Changes to a minibinder against 21K

The target is the 21K protein of Gammaproteobacteria, or possibly one domain of it. Measured binding data play no part here, and every structure and outcome is computed.

Target sequence: MDSSQLPKLGEGDYYWKDLMGCQVVTTEGYGLGKVIDMMETGSNDVLVIKANLKDAFGIKERLVPFLDGQVIKKVDLATRTIEVDWDPGF

The starting design is a 91-residue minibinder: QRPVRRNPAGNGGFMNEQERIDYIKTLAEILVRLGADAVLRSDLEEISRELSSRLRYQMRKEPQIFGERDIELGFRLLMMKILEYRRRYLQ

Structure prediction before any mutation:
Amino acid sequence: MDSSQLPKLGEGDYYWKDLMGCQVVTTEGYGLGKVIDMMETGSNDVLVIKANLKDAFGIKERLVPFLDGQVIKKVDLATRTIEVDWDPGF
Amino acid sequence: QRPVRRNPAGNGGFMNEQERIDYIKTLAEILVRLGADAVLRSDLEEISRELSSRLRYQMRKEPQIFGERDIELGFRLLMMKILEYRRRYLQ
């Protein structure tokens, strides 16, 4: 079943598949990488982000909690971009 | 096909107490996942320092939301997650 046949979510809600492949950038402009998976925690879901090859912090994978407002500042599915307030060294 | 679980939207960015606790629980889960080998070896000094460092960062950013009580809460929640992880993966 393709995504056009899924129930529509409320405004600001997302399916996991809609976030796959999104570029993740910090509010200060640093590219954290690309969403490759989601992690369940029993509370909030967590973005699993593959870092860019020449990451300035030597990080290969980042785990960023999907906390709307506090961490997740913007999700733009038209541009496939997620803006987050997150320390890139984390 | 799975909807993302997230904080309720539209409350102006102000965390209530349960949302703060959920943030700290999620952070503890992340740290146990990142430090799984150290957790199984009971080598907990670095993971504990990382938790306090991350919580003190939040205290500097949002001092009206996070305080010293969250450091204590964070260590309790981290220990619960560590023990749960060890119970699951040690015989």
């Amino acid at each position: 079943m393709d995504s056009s046949q899924l129930p529509k979510l409320g405004e600001g809600d997302y399916y996991w598949k809609d976030l796959m492949g999104c570029q993740v950038v910090t509010t200060e402009g640093y590219g954290l990488g690309k969403v490759i998976d989601m992690m369940e925690t029993g509370s909030n879901d967590v973005l699993v982000i593959k870092a860019n090859l020449k990451d300035a912090f030597g990080i290969k994978e980042r785990l960023v909690p999907f906390l709307d407002g506090q961490v997740i500042k913007k999700v733009d599915l038209a541009t496939r971009t997620i803006e987050v307030d997150w320390d890139p060294g984390f | 096909q799975r909807p993302v679980r997230r904080n309720p939207a539209g409350n102006g960015g102000f965390m209530n107490e349960q949302e703060r606790i959920d943030y700290i629980k999620t952070l503890a889960e992340i740290l146990v996942r990142l430090g799984a080998d150290a957790v199984l070896r009971s080598d907990l000094e670095e993971i504990s320092r990382e938790l306090s460092s991350r919580l003190r960062y939040q205290m500097r950013k949002e001092p009206q939301i996070f305080g010293e009580r969250d450091i204590e809460l964070g260590f309790r929640l981290l220990m619960m997650k560590i023990l749960e992880y060890r119970r699951r993966y040690l015989q």

The site is mostly loops, with some strand and helix. The binder's N-terminal loop runs along target Y14, Y15 and W16, near the acidic D13, E40, D45 and D68. Its first helix crosses the target's T41–N44 loop and a nonpolar patch of M39, V46, L63 and P65. Its second helix reaches target D85 and F90, at the C-terminal end.

1. In the P3K/A9S variant, the predicted bond with the target is stronger than in the starting design. Both changes lie in the binder's N-terminal loop. K3 rests against target Y15 as the proline did, and S9, like the alanine, only grazes target D68. Binder T26 gains packing and a backbone hydrogen bond at target N44, while binder N7 loses its hydrogen bond to that residue and V4 leaves target L19. A lysine may suit these acidic surroundings, but the paired changes cannot be credited separately. This variant becomes the running best.

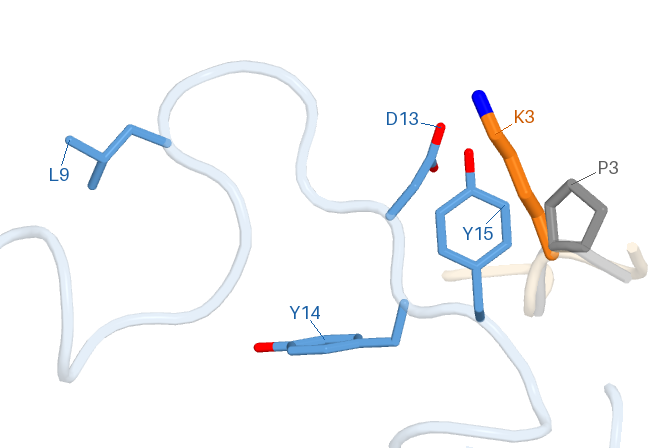
P3K beside target L9, D13, Y14 and Y15, with the old side chain gray, the new one orange and target residues blue. The close-ups each come from a single predicted structure, whose polar contacts are dashed; a bond that most other predictions lack is treated as absent in the text.

2. M15T/I30K renders the binder far less sticky toward the target in the prediction. Binder M15, in a loop, lay against target Q70, and I30, in the first helix, against V46, L63 and P65. The variant cannot be placed reliably, so its contacts are unknown. Burying a charge in a nonpolar patch is a likely cost, though M15T may contribute. Neither change is kept.

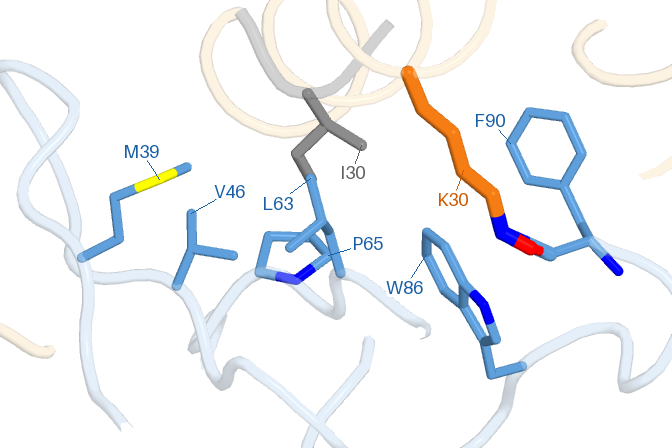
I30K with target V46, L63, P65 and their neighbors.

3. When R6Y is applied, binding should persist about unchanged. Binder R6, in the N-terminal loop, hydrogen-bonds to the backbone of target G12, packs against G12, D13 and D68, and forms a salt bridge with D68. The tyrosine only lies against G10 and G12. The arginine's polar links thus seem dispensable, or the ring's packing offsets their loss. The running best keeps R6.

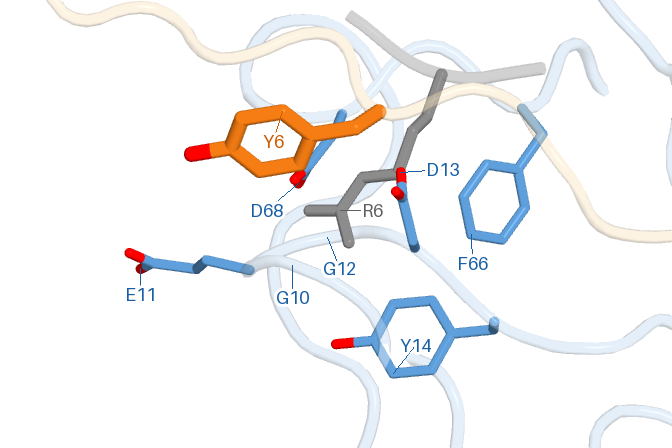
R6Y with target G10, G12, D13 and D68.

4. In silico, the R6K variant's affinity is on par with the running best. The lysine keeps the positive charge and touches target G12 and D13, but makes neither the hydrogen bond to G12 nor the salt bridge to D68. This again suggests that those links add little overall, and the change is not adopted.

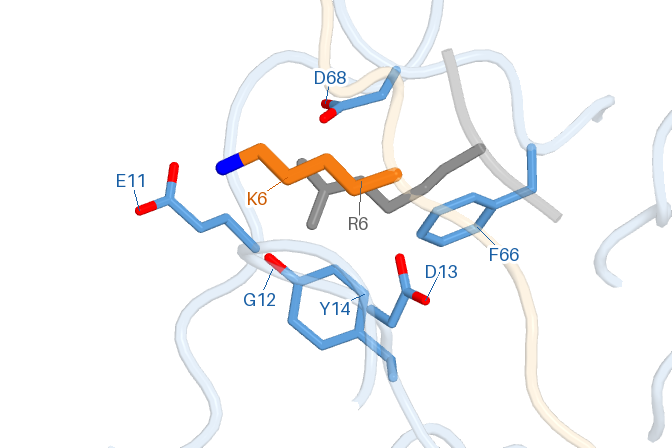
R6K with target G12, D13 and D68.

5. If we introduce R2Y, we expect steady binding. Binder R2, near the start of the chain, pairs its backbone with that of target W16, packs on the same residue and forms a salt bridge with E40. The tyrosine gives up the bridge but retains both interactions with W16, which may be the ones that matter. R2 stays.

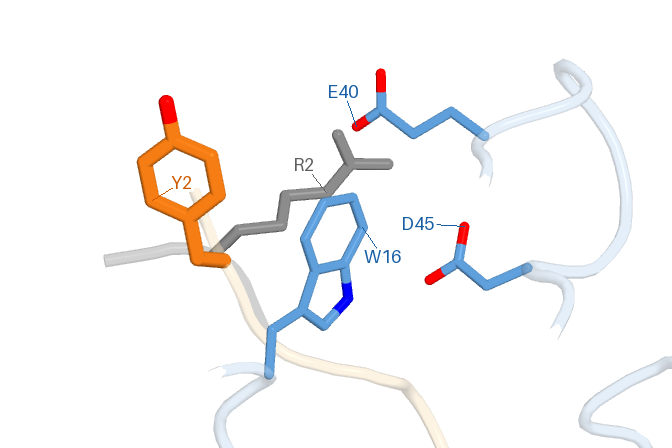
R2Y with target W16, E40 and D45.

6. R2M leaves the binder's predicted hold on the target about as it was. Methionine also preserves the backbone pairing and packing at target W16 without a bridge to E40. Charged, aromatic and flexible nonpolar side chains all serve here, plausibly because a main-chain hydrogen bond does not need a particular side chain. The running best is unchanged.

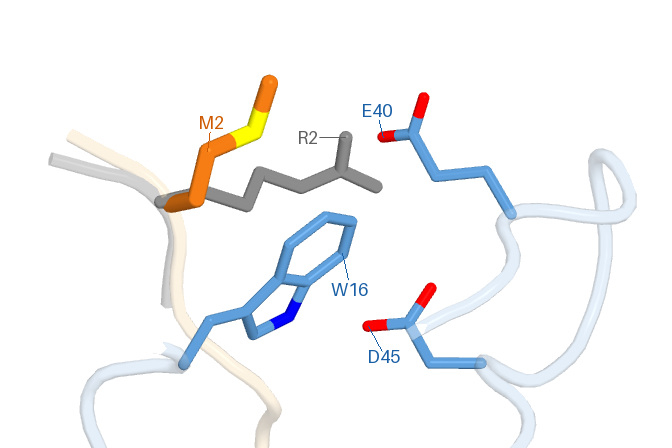
R2M with target W16, E40 and D45.

7. In the L34V variant, the modelled bond with the target is weaker than in the running best. Binder L34, in the first helix, sits against target L63, whereas valine makes no lasting contact. It is probably too short to reach, and its branching near the backbone is less suited to a helix. New packing of binder E50 on target F90 and binder R54 on target W86 does not make up the difference. L34 is retained.

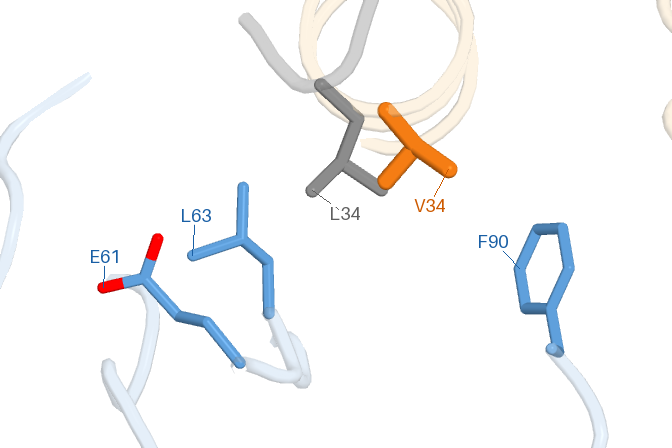
L34V with target E61, L63 and F90.

8. L34N is predicted to render the binder much less sticky toward the target. Asparagine is close to leucine in shape, but it only brushes target L63, and its polar amide is a poor partner for a hydrocarbon side chain. Binder R54 again picks up target W86. Taken with valine, this suggests that position 34 needs both reach and nonpolar character. The change is dropped.

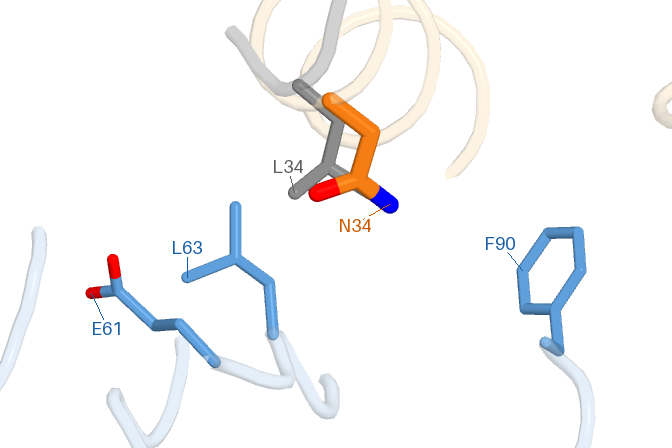
L34N with target E61, L63 and F90.

9. When D22Y/K61Y is applied, binding should weaken sharply. Binder D22, in the first helix, rested against target S43, and K61, in the second, formed a salt bridge with target D85. No dependable pose emerges with the tyrosines. Crowding at S43 and loss of the charge pair are both possible causes, and this variant cannot tell them apart. Both original residues stay.

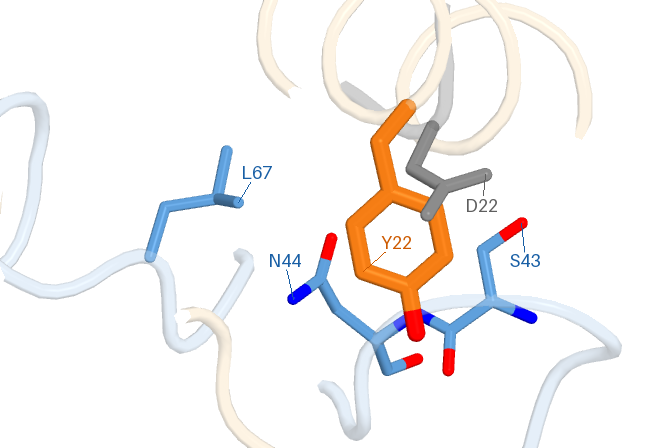
D22Y with target S43, N44 and L67.

10. In silico, the S9Q variant's affinity is level with the running best. Binder S9 hardly meets target D68, and the longer glutamine finds no consistent partner. Elsewhere, binder Y23 gains target P65 and binder R33 gains L63, while binder E62 loses a hydrogen bond to target Q70. This loop position appears peripheral, and S9 remains.

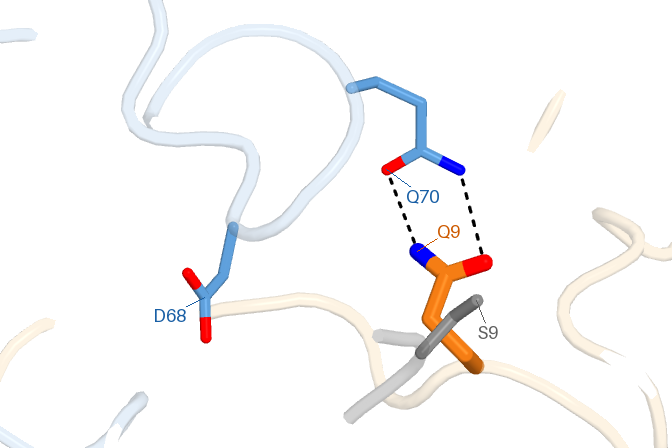
S9Q with target D68 and Q70, the old binder laid onto the new pose.

11. If we introduce R6E, predicted binding holds steady. The glutamate gives up the arginine's contacts with target G12 and D68 and puts a negative charge near D13. Repulsion would be a reasonable expectation, yet no clear penalty appears. Since tyrosine and lysine are also tolerated, this side chain may be exposed enough for water to screen its charge. R6 is carried forward.

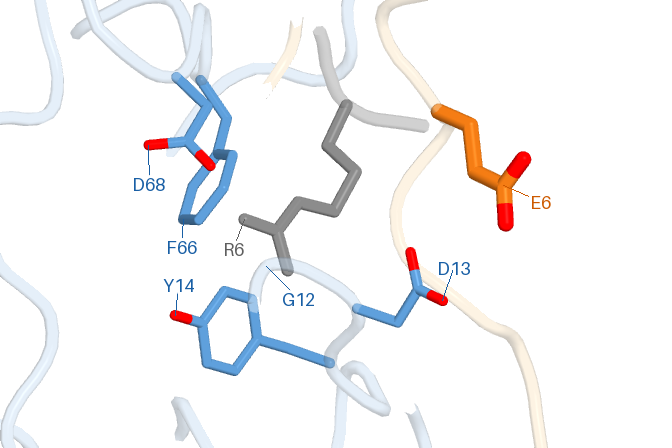
R6E with target G12, D13 and D68.

12. Q1P leaves the binder's computed hold on the target tighter than that of the running best. The glutamine at the binder's N-terminus touched target Y15 and K17, while proline touches only Y15. Further along, binder V4 regains target L19, and N7 packs against target D68 and hydrogen-bonds to its backbone. Binder E62 loses its bond to target Q70. Proline's rigid ring suits an aromatic neighbor and may help seat the loop. This is the new running best.

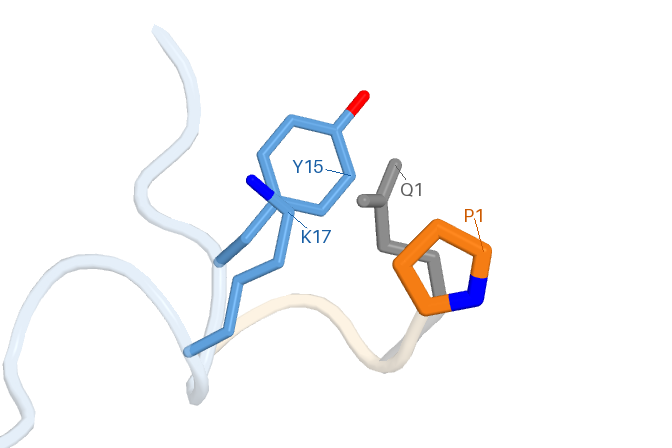
Q1P with target Y15 and K17.

13. In the I30L/R33Q variant, the predicted bond with the target is far weaker than in the running best. In the binder's first helix, I30 covered target V46, L63 and P65, and R33 lay along M39 and L63. The variant has no trustworthy placement. Leucine is as nonpolar as isoleucine but branches differently, and glutamine is shorter than arginine, so either or both could spoil a close fit. The pair is discarded.

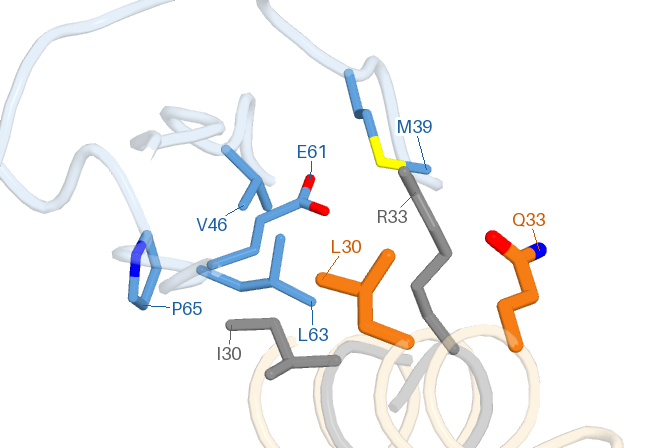
I30L/R33Q with target M39, V46, L63 and P65.

14. R5Y renders the binder less sticky toward the target in the model. Binder R5 packs on target S43, hydrogen-bonds to its backbone and has a further hydrogen bond, involving backbone, with D45. The tyrosine makes none of these and merely skims D13. Binder V4 also loses packing on target Y14 and M38, and R6 loses its bond to G12. The arginine therefore seems to anchor its neighbors as well as itself, and it is kept.

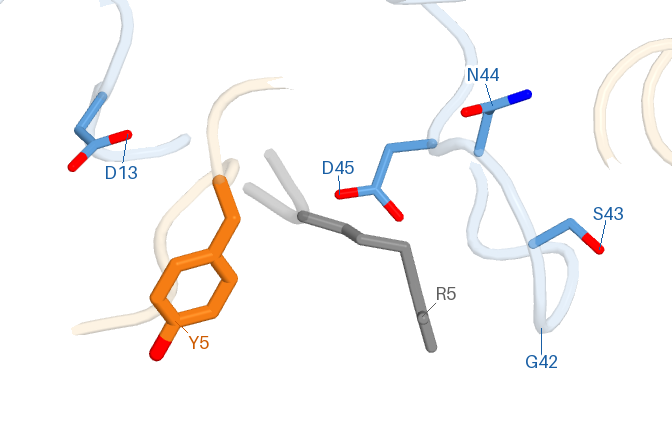
R5Y with target D13, G42, S43 and D45.

15. When K3L is applied, the grip on the target should weaken greatly. In the current running best, binder K3 packs against target D13 and Y15 and forms a salt bridge with D13. Leucine keeps only Y15. Binder R5 now pairs with D13, losing its backbone-mediated hydrogen bonds with S43 and D45, and V4 leaves target L19. A plausible reading is that lysine satisfies D13 and leaves R5 free for its usual partners. K3 stays.

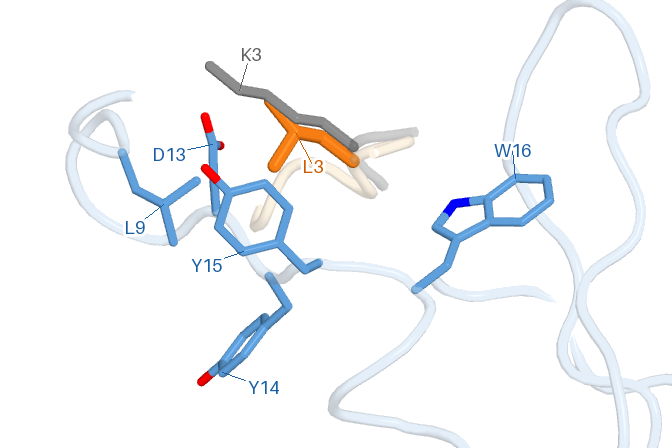
K3L with target L9, D13, Y14 and Y15.

16. In silico, the K3Y variant's affinity declines relative to the running best. Tyrosine packs against target L9, D13 and Y15 but cannot form the salt bridge. Binder R5 again comes against D13, and V4 gains target D45 while losing W16, L19 and M38. Both uncharged replacements thus appear to unsettle the loop, with tyrosine's broader packing perhaps softening the loss. The lysine is retained.

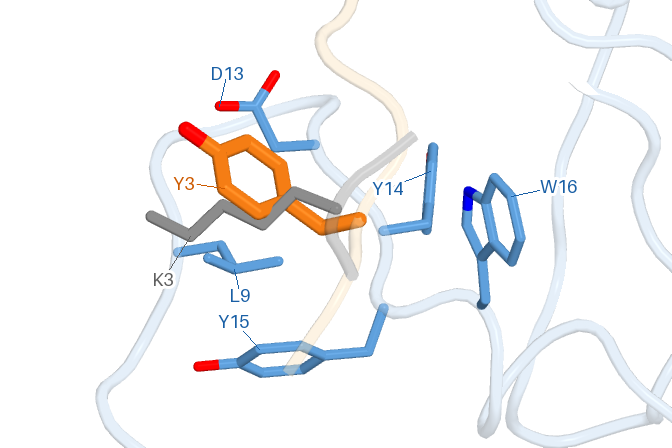
K3Y with target L9, D13, Y15 and W16.

17. If we introduce Q58F, we expect tighter binding. Binder Q58, in the second helix, scarcely reached target Q70, whereas phenylalanine packs against W86 and F90. Binder L31 also gains F90, K61 forms a salt bridge with target D87, and I65 meets Q70. Some packing is lost, including that of binder R54 on F90 and V4 on L19. The gain probably comes from burying an aromatic ring against two others. The change is kept.

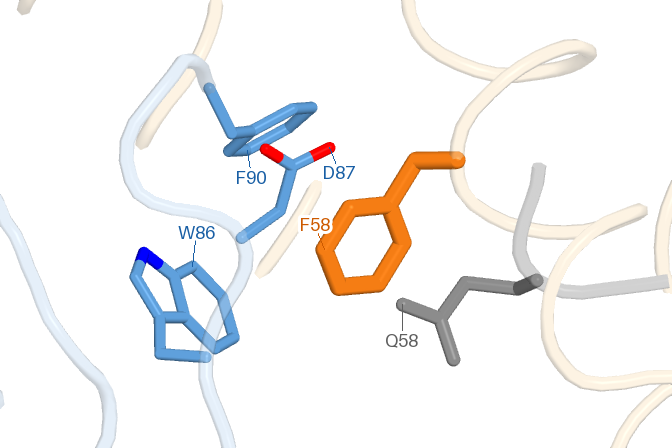
Q58F with target W86, D87 and F90, the old binder laid onto the new pose.

The best design overall carries Q1P/P3K/A9S/Q58F. It has a confidently modelled interface and is predicted to bind far better than the starting design.

Final sequence: PRKVRRNPSGNGGFMNEQERIDYIKTLAEILVRLGADAVLRSDLEEISRELSSRLRYFMRKEPQIFGERDIELGFRLLMMKILEYRRRYLQ

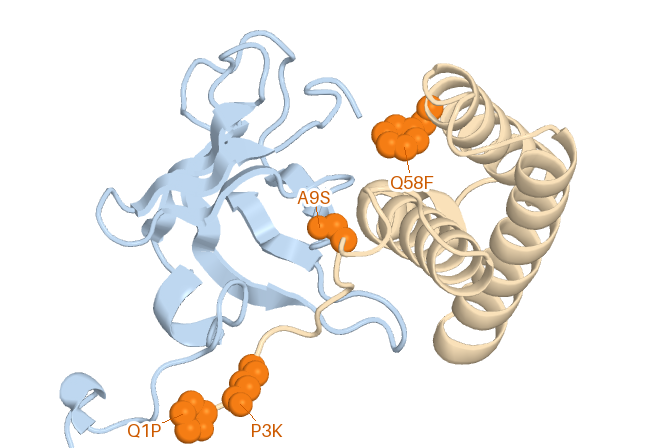
The final complex, with the target pale blue, the binder pale orange and side chains that differ from the start shown as orange spheres.

Along target D13–W16, the predictions favor an extended binder loop whose backbone pairs with the target at positions 2 and 4, with V4 packed among target Y14, W16, M38 and F66. They prefer proline to glutamine at position 1, arginine to tyrosine at 5, and lysine to leucine or tyrosine at 3. The lysine's salt bridge to D13 is absent from the final model, so that pairing may not be the whole explanation. Positions 2, 6 and 9 tolerate every replacement tried, even where a salt bridge is lost.

On the helices, the predictions favor well-fitted nonpolar side chains: leucine at 34 against target L63, and phenylalanine at 58 against target W86 and F90, supported by binder L27 and L31. Shorter or polar residues at 34 are best avoided. I30, over target V46, L63 and P65, also looks worth preserving, as do M15, D22, R33 and K61. These were changed only in pairs, however, so their individual importance remains uncertain.